# Side-chain substitutions in a minibinder against EthD

The target was the ethyl tert-butyl ether degradation protein EthD, from Pseudomonadota.

Target sequence: MINLTVLYPQPDDVEKFESDYADHIKLFHKRTGLPNDVKPYTVTRFAHGPQGKPPYYLMFSMPFDSAEALELAMTSPGMQAVAADVNRISTWGAPTVLIGQSD

Starting binder sequence: SEEARARRALQRLLAQYYMIRNNATEADLDALASRVVDLFVRSGRRYDVSPEDARRSFERAFEGFSFSEEIQREFGERVLDAVAERARRRRAAQ

The two are predicted to dock like this:
Amino acid sequence: MINLTVLYPQPDDVEKFESDYADHIKLFHKRTGLPNDVKPYTVTRFAHGPQGKPPYYLMFSMPFDSAEALELAMTSPGMQAVAADVNRISTWGAPTVLIGQSD
Amino acid sequence: SEEARARRALQRLLAQYYMIRNNATEADLDALASRVVDLFVRSGRRYDVSPEDARRSFERAFEGFSFSEEIQREFGERVLDAVAERARRRRAAQ
Repeated sequence: MINLTVLYPQPDDVEKFESDYADHIKLFHKRTGLPNDVKPYTVTRFAHGPQGKPPYYLMFSMPFDSAEALELAMTSPGMQAVAADVNRISTWGAPTVLIGQSD
Repeated sequence: SEEARARRALQRLLAQYYMIRNNATEADLDALASRVVDLFVRSGRRYDVSPEDARRSFERAFEGFSFSEEIQREFGERVLDAVAERARRRRAAQ
């Protein structure tokens, strides 16, 4: 399984980030054409950690069955528009984008 | 359960088809459908998935989701073609 993961740093204004992120996810469904009830991804929030506030607030993770499937999705016009929108919403630091392999 | 994992994997492959179908080549779409056939082989430990089994699996995977009948049919037909092609290759190799 090949995972696209995006990690967002802790925002200074959580309410503004959540509002912007909600719009970002609406854009994702609009530009990919996925129905709103089809969510091939997970969203995890990290408000607390064992050593205080962790370095990331939100993790988006989307699994792909192959590197080829990931590449085709990421080069699509819809996903390119979604990727460009990240700059609008991540104002408290650049997000970290990772491509990983899970067992 | 294994059935639940297979259903979730099938739904993921359908979502990927939906995301790429307007941007991918026919070969790319066939490769994705072939991944579904691999899922059936692993789940049933068989090389010859029947068309009836494949159709039932798609119907269960889409239960409760808003995927259009057109998309379900398009992807389902491509998977059934992949099943048939594998059966043909197996017979030709004998």

All structures and outcomes described here were computed predictions, and none was measured at the bench.

Trial 1. As a variant of the starting design, F65V/A84V was predicted to be about an equally effective binder. The binder's Phe65, in a loop, had rested against target Val38, which the smaller valine only grazed. Binder position 84, in helix 4, made no lasting contact before or after. Elsewhere, binder Met19 reached target Phe28, while binder Ser66 lost its backbone hydrogen bond to target Asp37. An aromatic ring at position 65 thus seemed dispensable. The starting design remained the parent, the best design so far and the basis of the next variant.

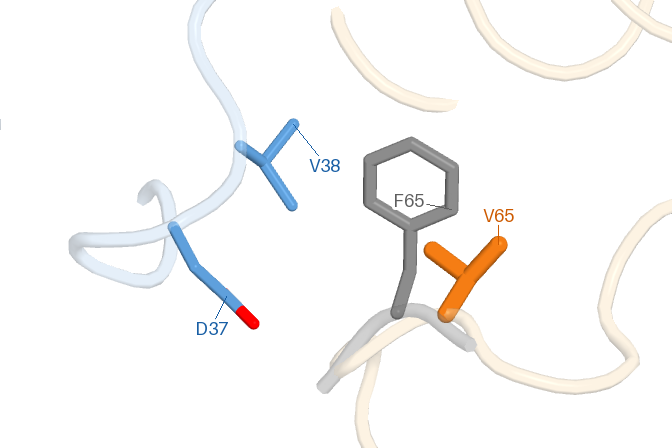
F65V is shown near target Asp37 and Val38, with the old side chain gray, the new one orange and target residues blue. Only one of the repeated predictions is pictured each time, with dashes for its possible hydrogen bonds; some don't hold up in repeat predictions, and the text doesn't count them.

Trial 2. What F65K/E69P produced was tighter predicted binding. Lys65 kept the contact with target Val38 and added a hydrogen bond to the backbone of target Asp37. Lysine plausibly suited this spot because it combines a hydrocarbon stem with a charged, hydrogen-bonding tip. Binder Met19 also gained contacts with target Phe28 and Ala73. Pro69, in helix 4, made no steady contact, although an effect on the binder's shape could not be excluded. Both substitutions were carried forward.

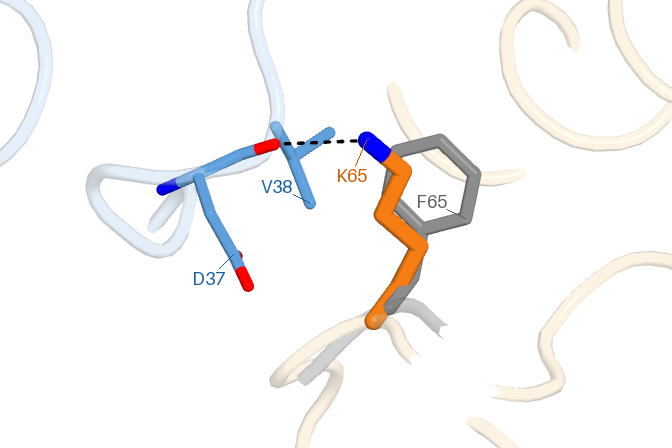
F65K is shown beside target Asp37 and Val38.

Trial 3. With R12Y/Q16R, the binder's predicted engagement of the target was severely impaired, and no reliable bound arrangement emerged. In the parent's helix 1, Arg12 had lain against target Met1 and Pro63 and formed a salt bridge with target Asp65. Binder Gln16 had touched target Phe64 and hydrogen-bonded to the same aspartate. Tyrosine could not supply the salt bridge, and arginine may have been too long for the glutamine's place. The parent was kept.

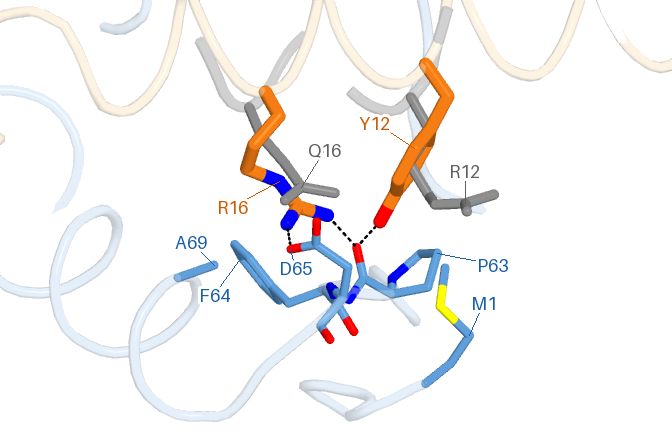
R12Y and Q16R are shown with target Met1, Pro63, Phe64, Asp65 and Ala69.

Trial 4. In the predictions, the Q16K/A24G variant performed far worse than the parent, and its position on the target was uncertain. Lysine replaced the neutral amide of binder Gln16, which can both donate and accept hydrogen bonds, with a charged donor. Glycine removed the methyl group by which loop residue Ala24 had touched target Leu72, and may have loosened that loop. Despite the nearby target Asp65, a positive charge at position 16 had again shown no sign of helping. Neither substitution was retained.

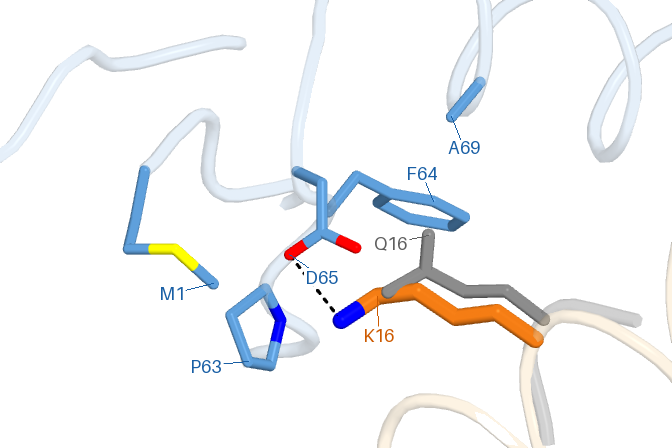
Q16K is shown near target Pro63, Phe64, Asp65 and Ala69.

Trial 5. The binder with Y18L/M19R was predicted to underperform the parent by a wide margin, and could not be docked with confidence. In helix 1, Tyr18 had covered target Gly33, Leu34 and Pro35. Binder Met19 had nestled among target Phe28, Thr32, Leu34, Met62, Phe64, Ala73 and Met79. Burying arginine's charge in this largely nonpolar pocket was probably costly, although the loss of the tyrosine ring may also have mattered. The parent stood.

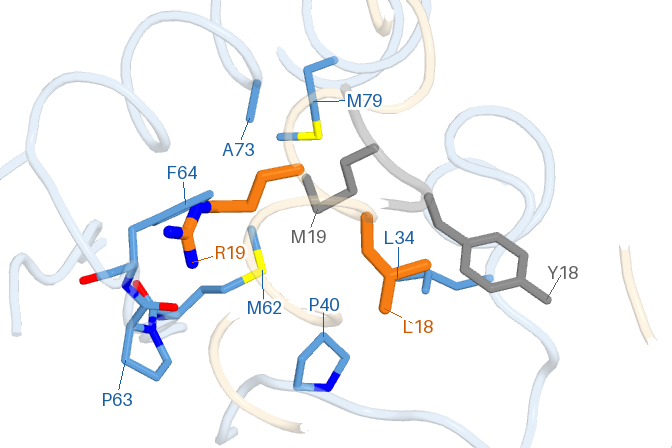
Y18L and M19R, laid onto the parent's pose, are shown with target residues including Leu34, Met62, Phe64, Ala73 and Met79.

Trial 6. Judged by prediction, the L13A/K65E variant might well bind less tightly than the parent, and it yielded no dependable model of the complex. Alanine shortened Leu13, a helix 1 residue that had touched target Asp65. Glutamate replaced binder Lys65 with a side chain unable to donate its hydrogen bond, and brought negative charge toward target Asp37. Repulsion was a reasonable explanation, though the two effects were not separated. The variant was set aside.

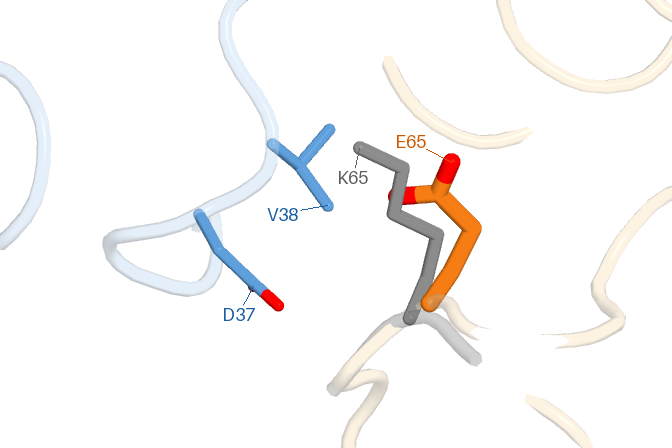
K65E is shown beside target Asp37 and Val38.

Trial 7. As a variant of the parent, N23H/A61G was a stronger binder in the predictions. In the loop after helix 1, His23 reproduced the asparagine's hydrogen bond to the backbone of target Leu72 and its contact with target Ser76. Gly61, in helix 3, had no steady target contact. The visible changes lay along helix 1: binder Leu13 and Gln16 drew away from target Asp65, Gln16 now hydrogen-bonded to the backbone of target Ala69, and binder Ala15 met target Leu34. This suggested a small reseating of the helix, attributable to either substitution. Both entered the parent.

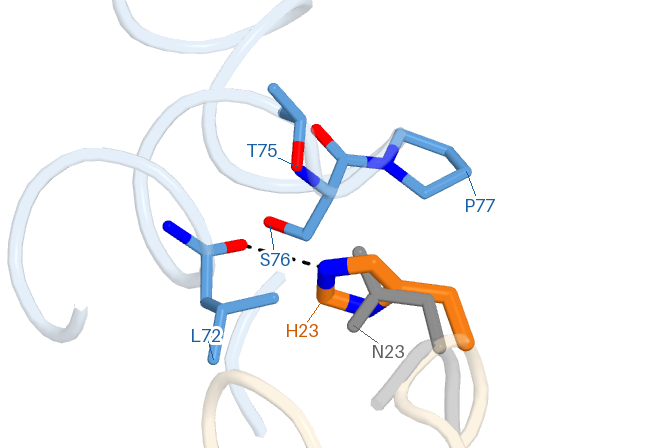
N23H is shown with target Leu72, Thr75, Ser76 and Pro77.

Trial 8. The pair A15S/A84E produced tighter binding in the model. Ser15, in helix 1, sat against target Leu34 and Pro40 just as alanine had, so either small side chain evidently fitted. Glu84 made no persistent target contact, and the only addition was a renewed contact between binder Ala24 and target Leu72. The contacts did not readily explain the gain. This variant became the parent.

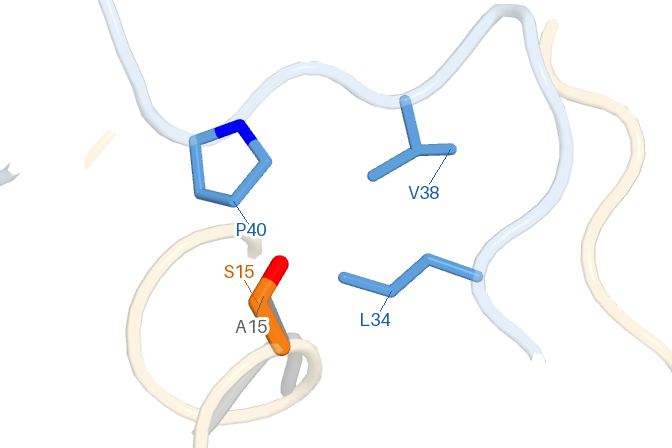
A15S is shown with target Leu34, Val38 and Pro40.

Trial 9. When the binder took on H23Q/G61S, its expected engagement of the target was greatly impaired. In the current parent, His23 had hydrogen-bonded to target Thr75 and to the backbones of target Leu72 and Ser76, while touching Ser76 and Pro77. Gln23 kept only the bond to Leu72 and the contact with Ser76. Binder Gln16 also left target Ala69 and returned to Asp65. A flexible amide may have fitted less well than a rigid ring, but Ser61, though away from the target, could have contributed. The parent was unchanged.

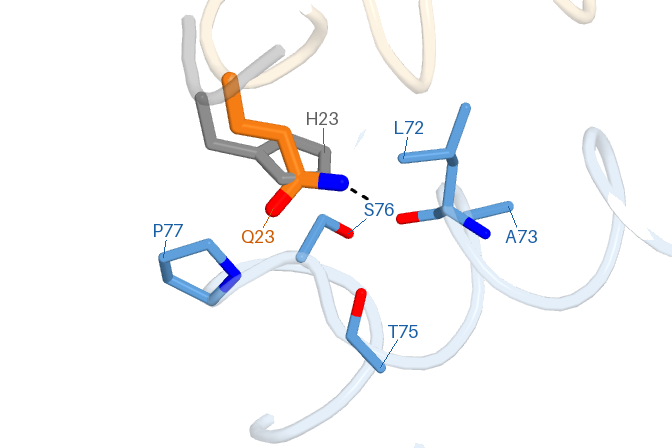
H23Q is shown with target Leu72, Thr75, Ser76 and Pro77.

Trial 10. Against the target, L13V/Y18K was computed to perform worse than the parent. Val13, like the leucine before it, scarcely reached target Asp65, and Lys18 still touched target Gly33 and Leu34. However, binder Gln16 swung from target Ala69 toward Phe64 and Asp65, binder Met19 lost target Ala73, and binder Lys65 lost its hydrogen bond to target Asp37. Lysine may have braced the interface less well than tyrosine, and valine is a poorer helix former than leucine. Neither was kept.

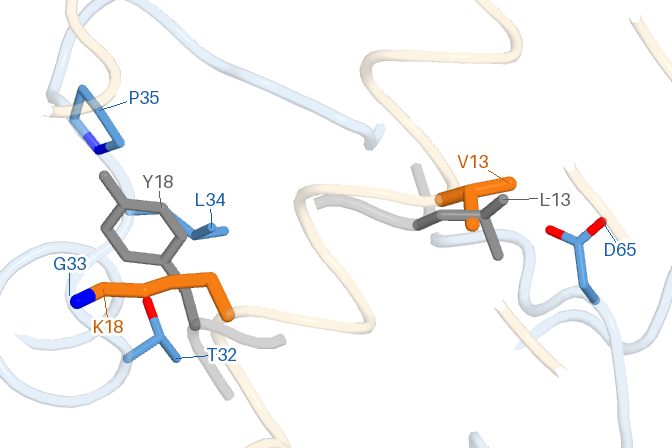
L13V and Y18K are shown with target Thr32, Gly33, Leu34, Pro35 and Asp65.

Trial 11. The binder with R12S/Y18F fell far short of the parent in predicted binding, with no trustworthy placement on the target. Serine was too short and lacked the charge to replace the salt bridge from Arg12 to target Asp65. Phenylalanine preserved the ring that had lain on target Gly33 and Leu34, removing only its hydroxyl. Losing arginine was the more drastic chemical change and the likelier cause, though this remained an inference. The parent was retained.

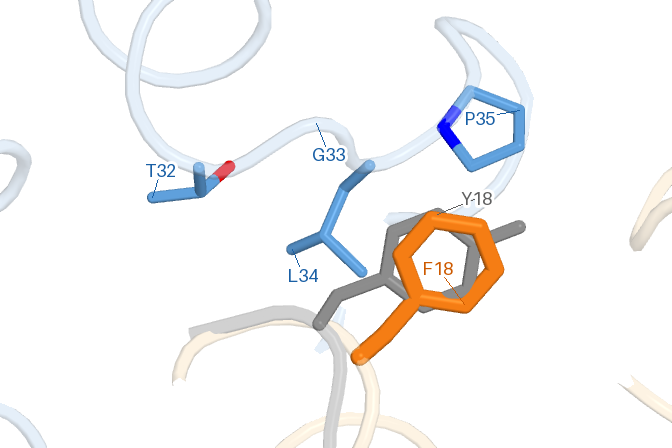
Y18F is shown with target Thr32, Gly33, Leu34 and Pro35.

Trial 12. The predictions suggested that L13I/I20R would bind much less tightly than the parent, and they settled on no convincing complex. Binder Leu13 had been marginal to the interface, whereas Ile20, further along helix 1, had pressed against target Leu72 and Ala73. Those nonpolar side chains offered no partner for arginine's charge, making position 20 the more plausible source of the loss. Both substitutions were dropped.

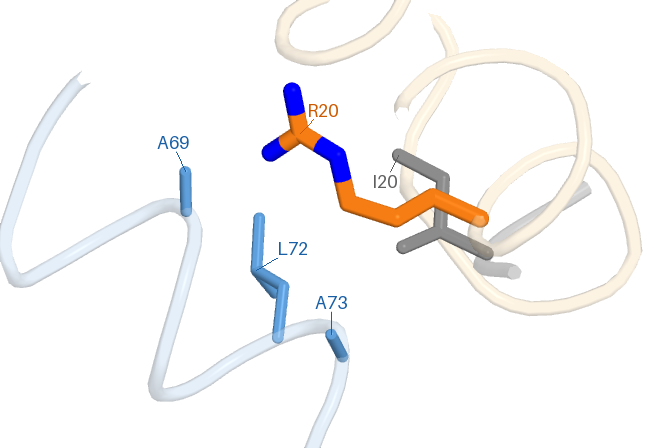
I20R is shown with target Ala69, Leu72 and Ala73.

Trial 13. Relative to the parent, Q16I/M19N was a much weaker predicted binder, and its binding mode was unresolved. Isoleucine's side chain could not make the hydrogen bond from binder Gln16 to the backbone of target Ala69. Asparagine put a short, polar group where binder Met19 had met target Thr32, Ala73 and Met79. A polar site had received a nonpolar residue and a nonpolar site a polar one, so either mismatch could have been responsible. The parent stayed in place.

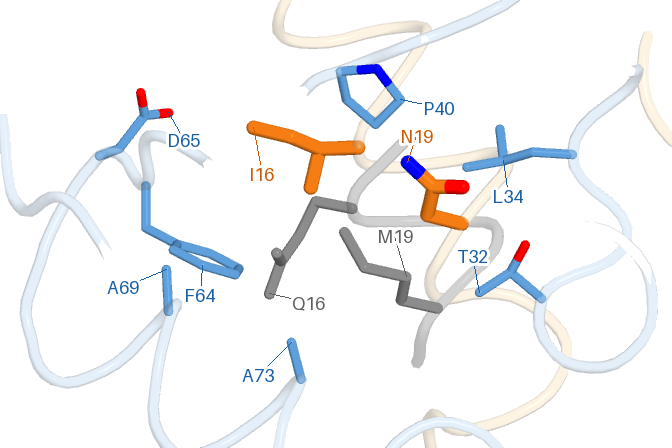
Q16I and M19N, laid onto the parent's pose, are shown with target residues including Thr32, Leu34, Phe64, Ala69 and Ala73.

Trial 14. What M19L/G76L produced was an improvement in predicted binding. Leu19 kept the contacts with target Thr32 and Ala73 but no longer reached Met79. Binder Ile20 also lost target Ala73, and binder His23 lost target Pro77, so added contact did not account for the result. Unlike arginine and asparagine, leucine kept position 19 nonpolar. Leu76 made no regular target contact, but replacing a glycine may have stiffened helix 4. Both substitutions were adopted.

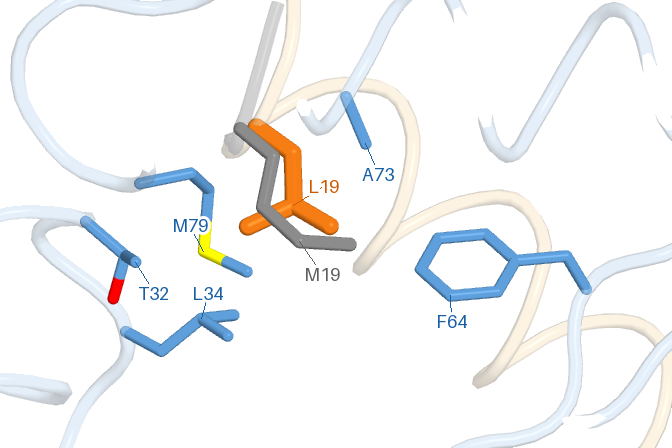
M19L is shown with target Thr32, Leu34, Phe64, Ala73 and Met79.

Trial 15. With H23N/D28Q, modelled engagement of the target was impaired. Asn23 retained the hydrogen bonds to target Thr75 and the Leu72 backbone, but no longer packed against Thr75 as histidine had. In helix 2, Gln28 kept the aspartate's contact with target Leu72 and gained a hydrogen bond to target Glu68. Binder Leu19 gained target Met62 and Phe64, while binder Gln16 lost its bond to target Ala69. The new contacts apparently did not offset the losses, and the parent was kept.

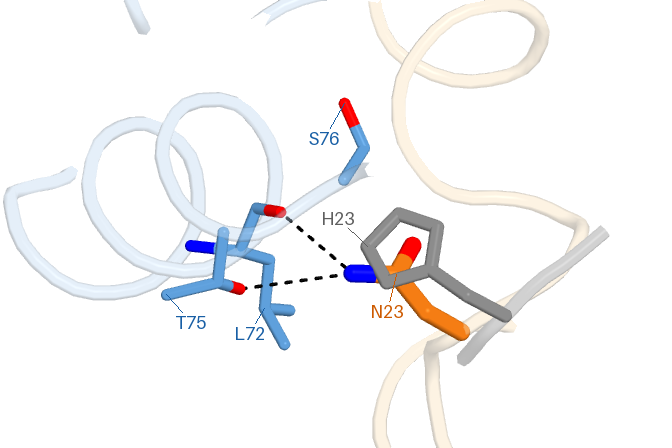
H23N is shown with target Leu72, Thr75 and Ser76.

Trial 16. The H23Q/Y47P variant performed far worse than the parent in the predictions. Gln23 still touched target Ser76 but lost the histidine's hydrogen bonds to target Leu72 and Thr75. Binder Gln16 once more gave up its bond to target Ala69. Pro47 lay in a loop outside the interface and could have altered the fold. Still, glutamine at position 23 had now accompanied a large loss with two different partners, strengthening the case for histidine. The variant was not carried forward.

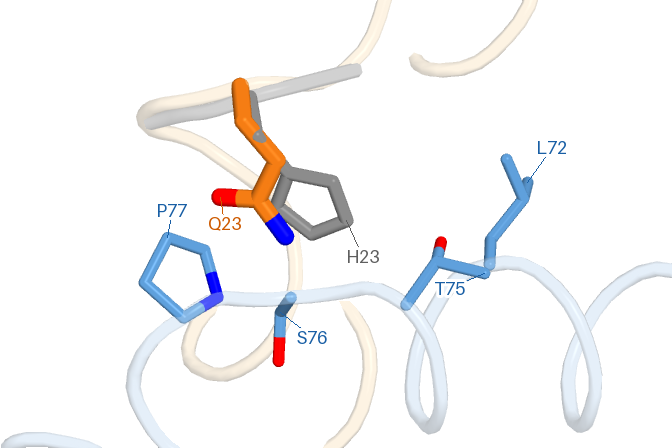
H23Q is shown with target Leu72, Thr75, Ser76 and Pro77.

Trial 17. The binder with T25S/F62L was predicted to outbind the parent. Neither position 25, in the loop before helix 2, nor position 62, in helix 3, contacted the target steadily before or after. The unchanged contacts offered no explanation, although the smaller side chains may have adjusted the binder's own packing. This variant became the parent.

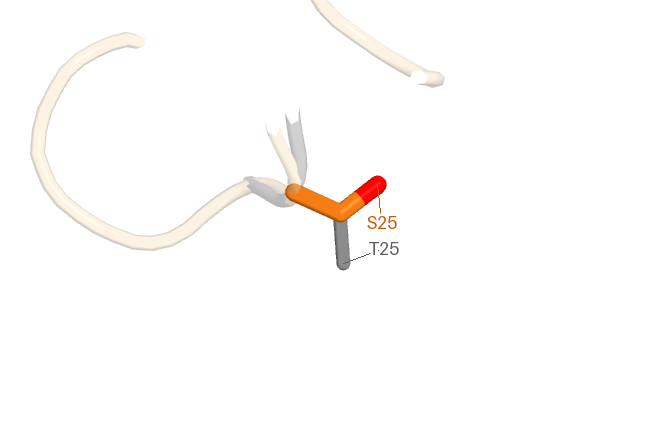
T25S is shown with no target residue close enough to be drawn.

Trial 18. The R12Y/S66Y variant was expected to bind far less tightly than the parent, and no credible bound structure was obtained. Tyr12 again removed the charge that had paired with target Asp65. Binder Ser66 had tucked against target Pro35 and hydrogen-bonded to target Asp37 through both backbone and side chain, a close fit that bulky tyrosine probably could not copy. Every variant lacking Arg12 had fared far worse, though each carried a second substitution. The parent was retained.

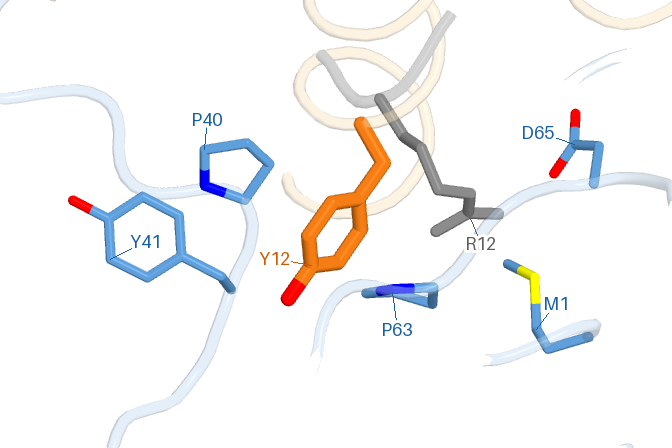
R12Y is shown with target Met1, Pro40, Tyr41, Pro63 and Asp65.

The best design overall was that of trial 17, which carried A15S/M19L/N23H/T25S/A61G/F62L/K65 in place of Phe65/E69P/G76L/A84E. It was predicted to bind far better than the starting design, and its interface was modelled with confidence.

Final binder sequence: SEEARARRALQRLLSQYYLIRNHASEADLDALASRVVDLFVRSGRRYDVSPEDARRSFERGLEGKSFSPEIQREFLERVLDAVEERARRRRAAQ

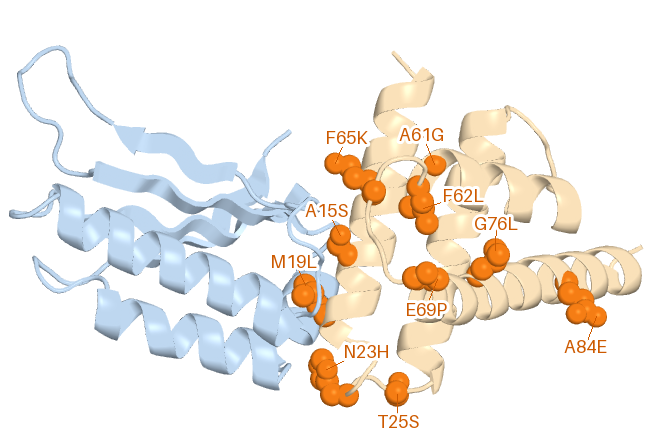
The final complex is shown with the target pale blue, the binder pale orange and the side chains that differ from the start as orange spheres.

For this target, the predictions favored a nonpolar center on binder helix 1: leucine at 19 against target Thr32, Ala73 and Met79, and isoleucine at 20 against target Leu72. Beside these, they favored tyrosine at 18 over target Gly33 to Pro35, and a small residue at 15 against target Leu34 and Pro40. The preferred polar anchors were binder Arg12 for target Asp65, binder Gln16 for the backbone of target Ala69, and binder His23 for target Leu72, Thr75 and Ser76. A separate binder loop held target Pro35, Asp37 and Val38 through Lys65, Ser66 and Phe67.

The predictions argued against charged or polar side chains at binder position 19, arginine at 20, an acid at 65, bulk at 66, and the tested replacements of Arg12, Gln16, Tyr18 and His23. Because substitutions always came in pairs, each preference was an inference, best supported where several variants agreed.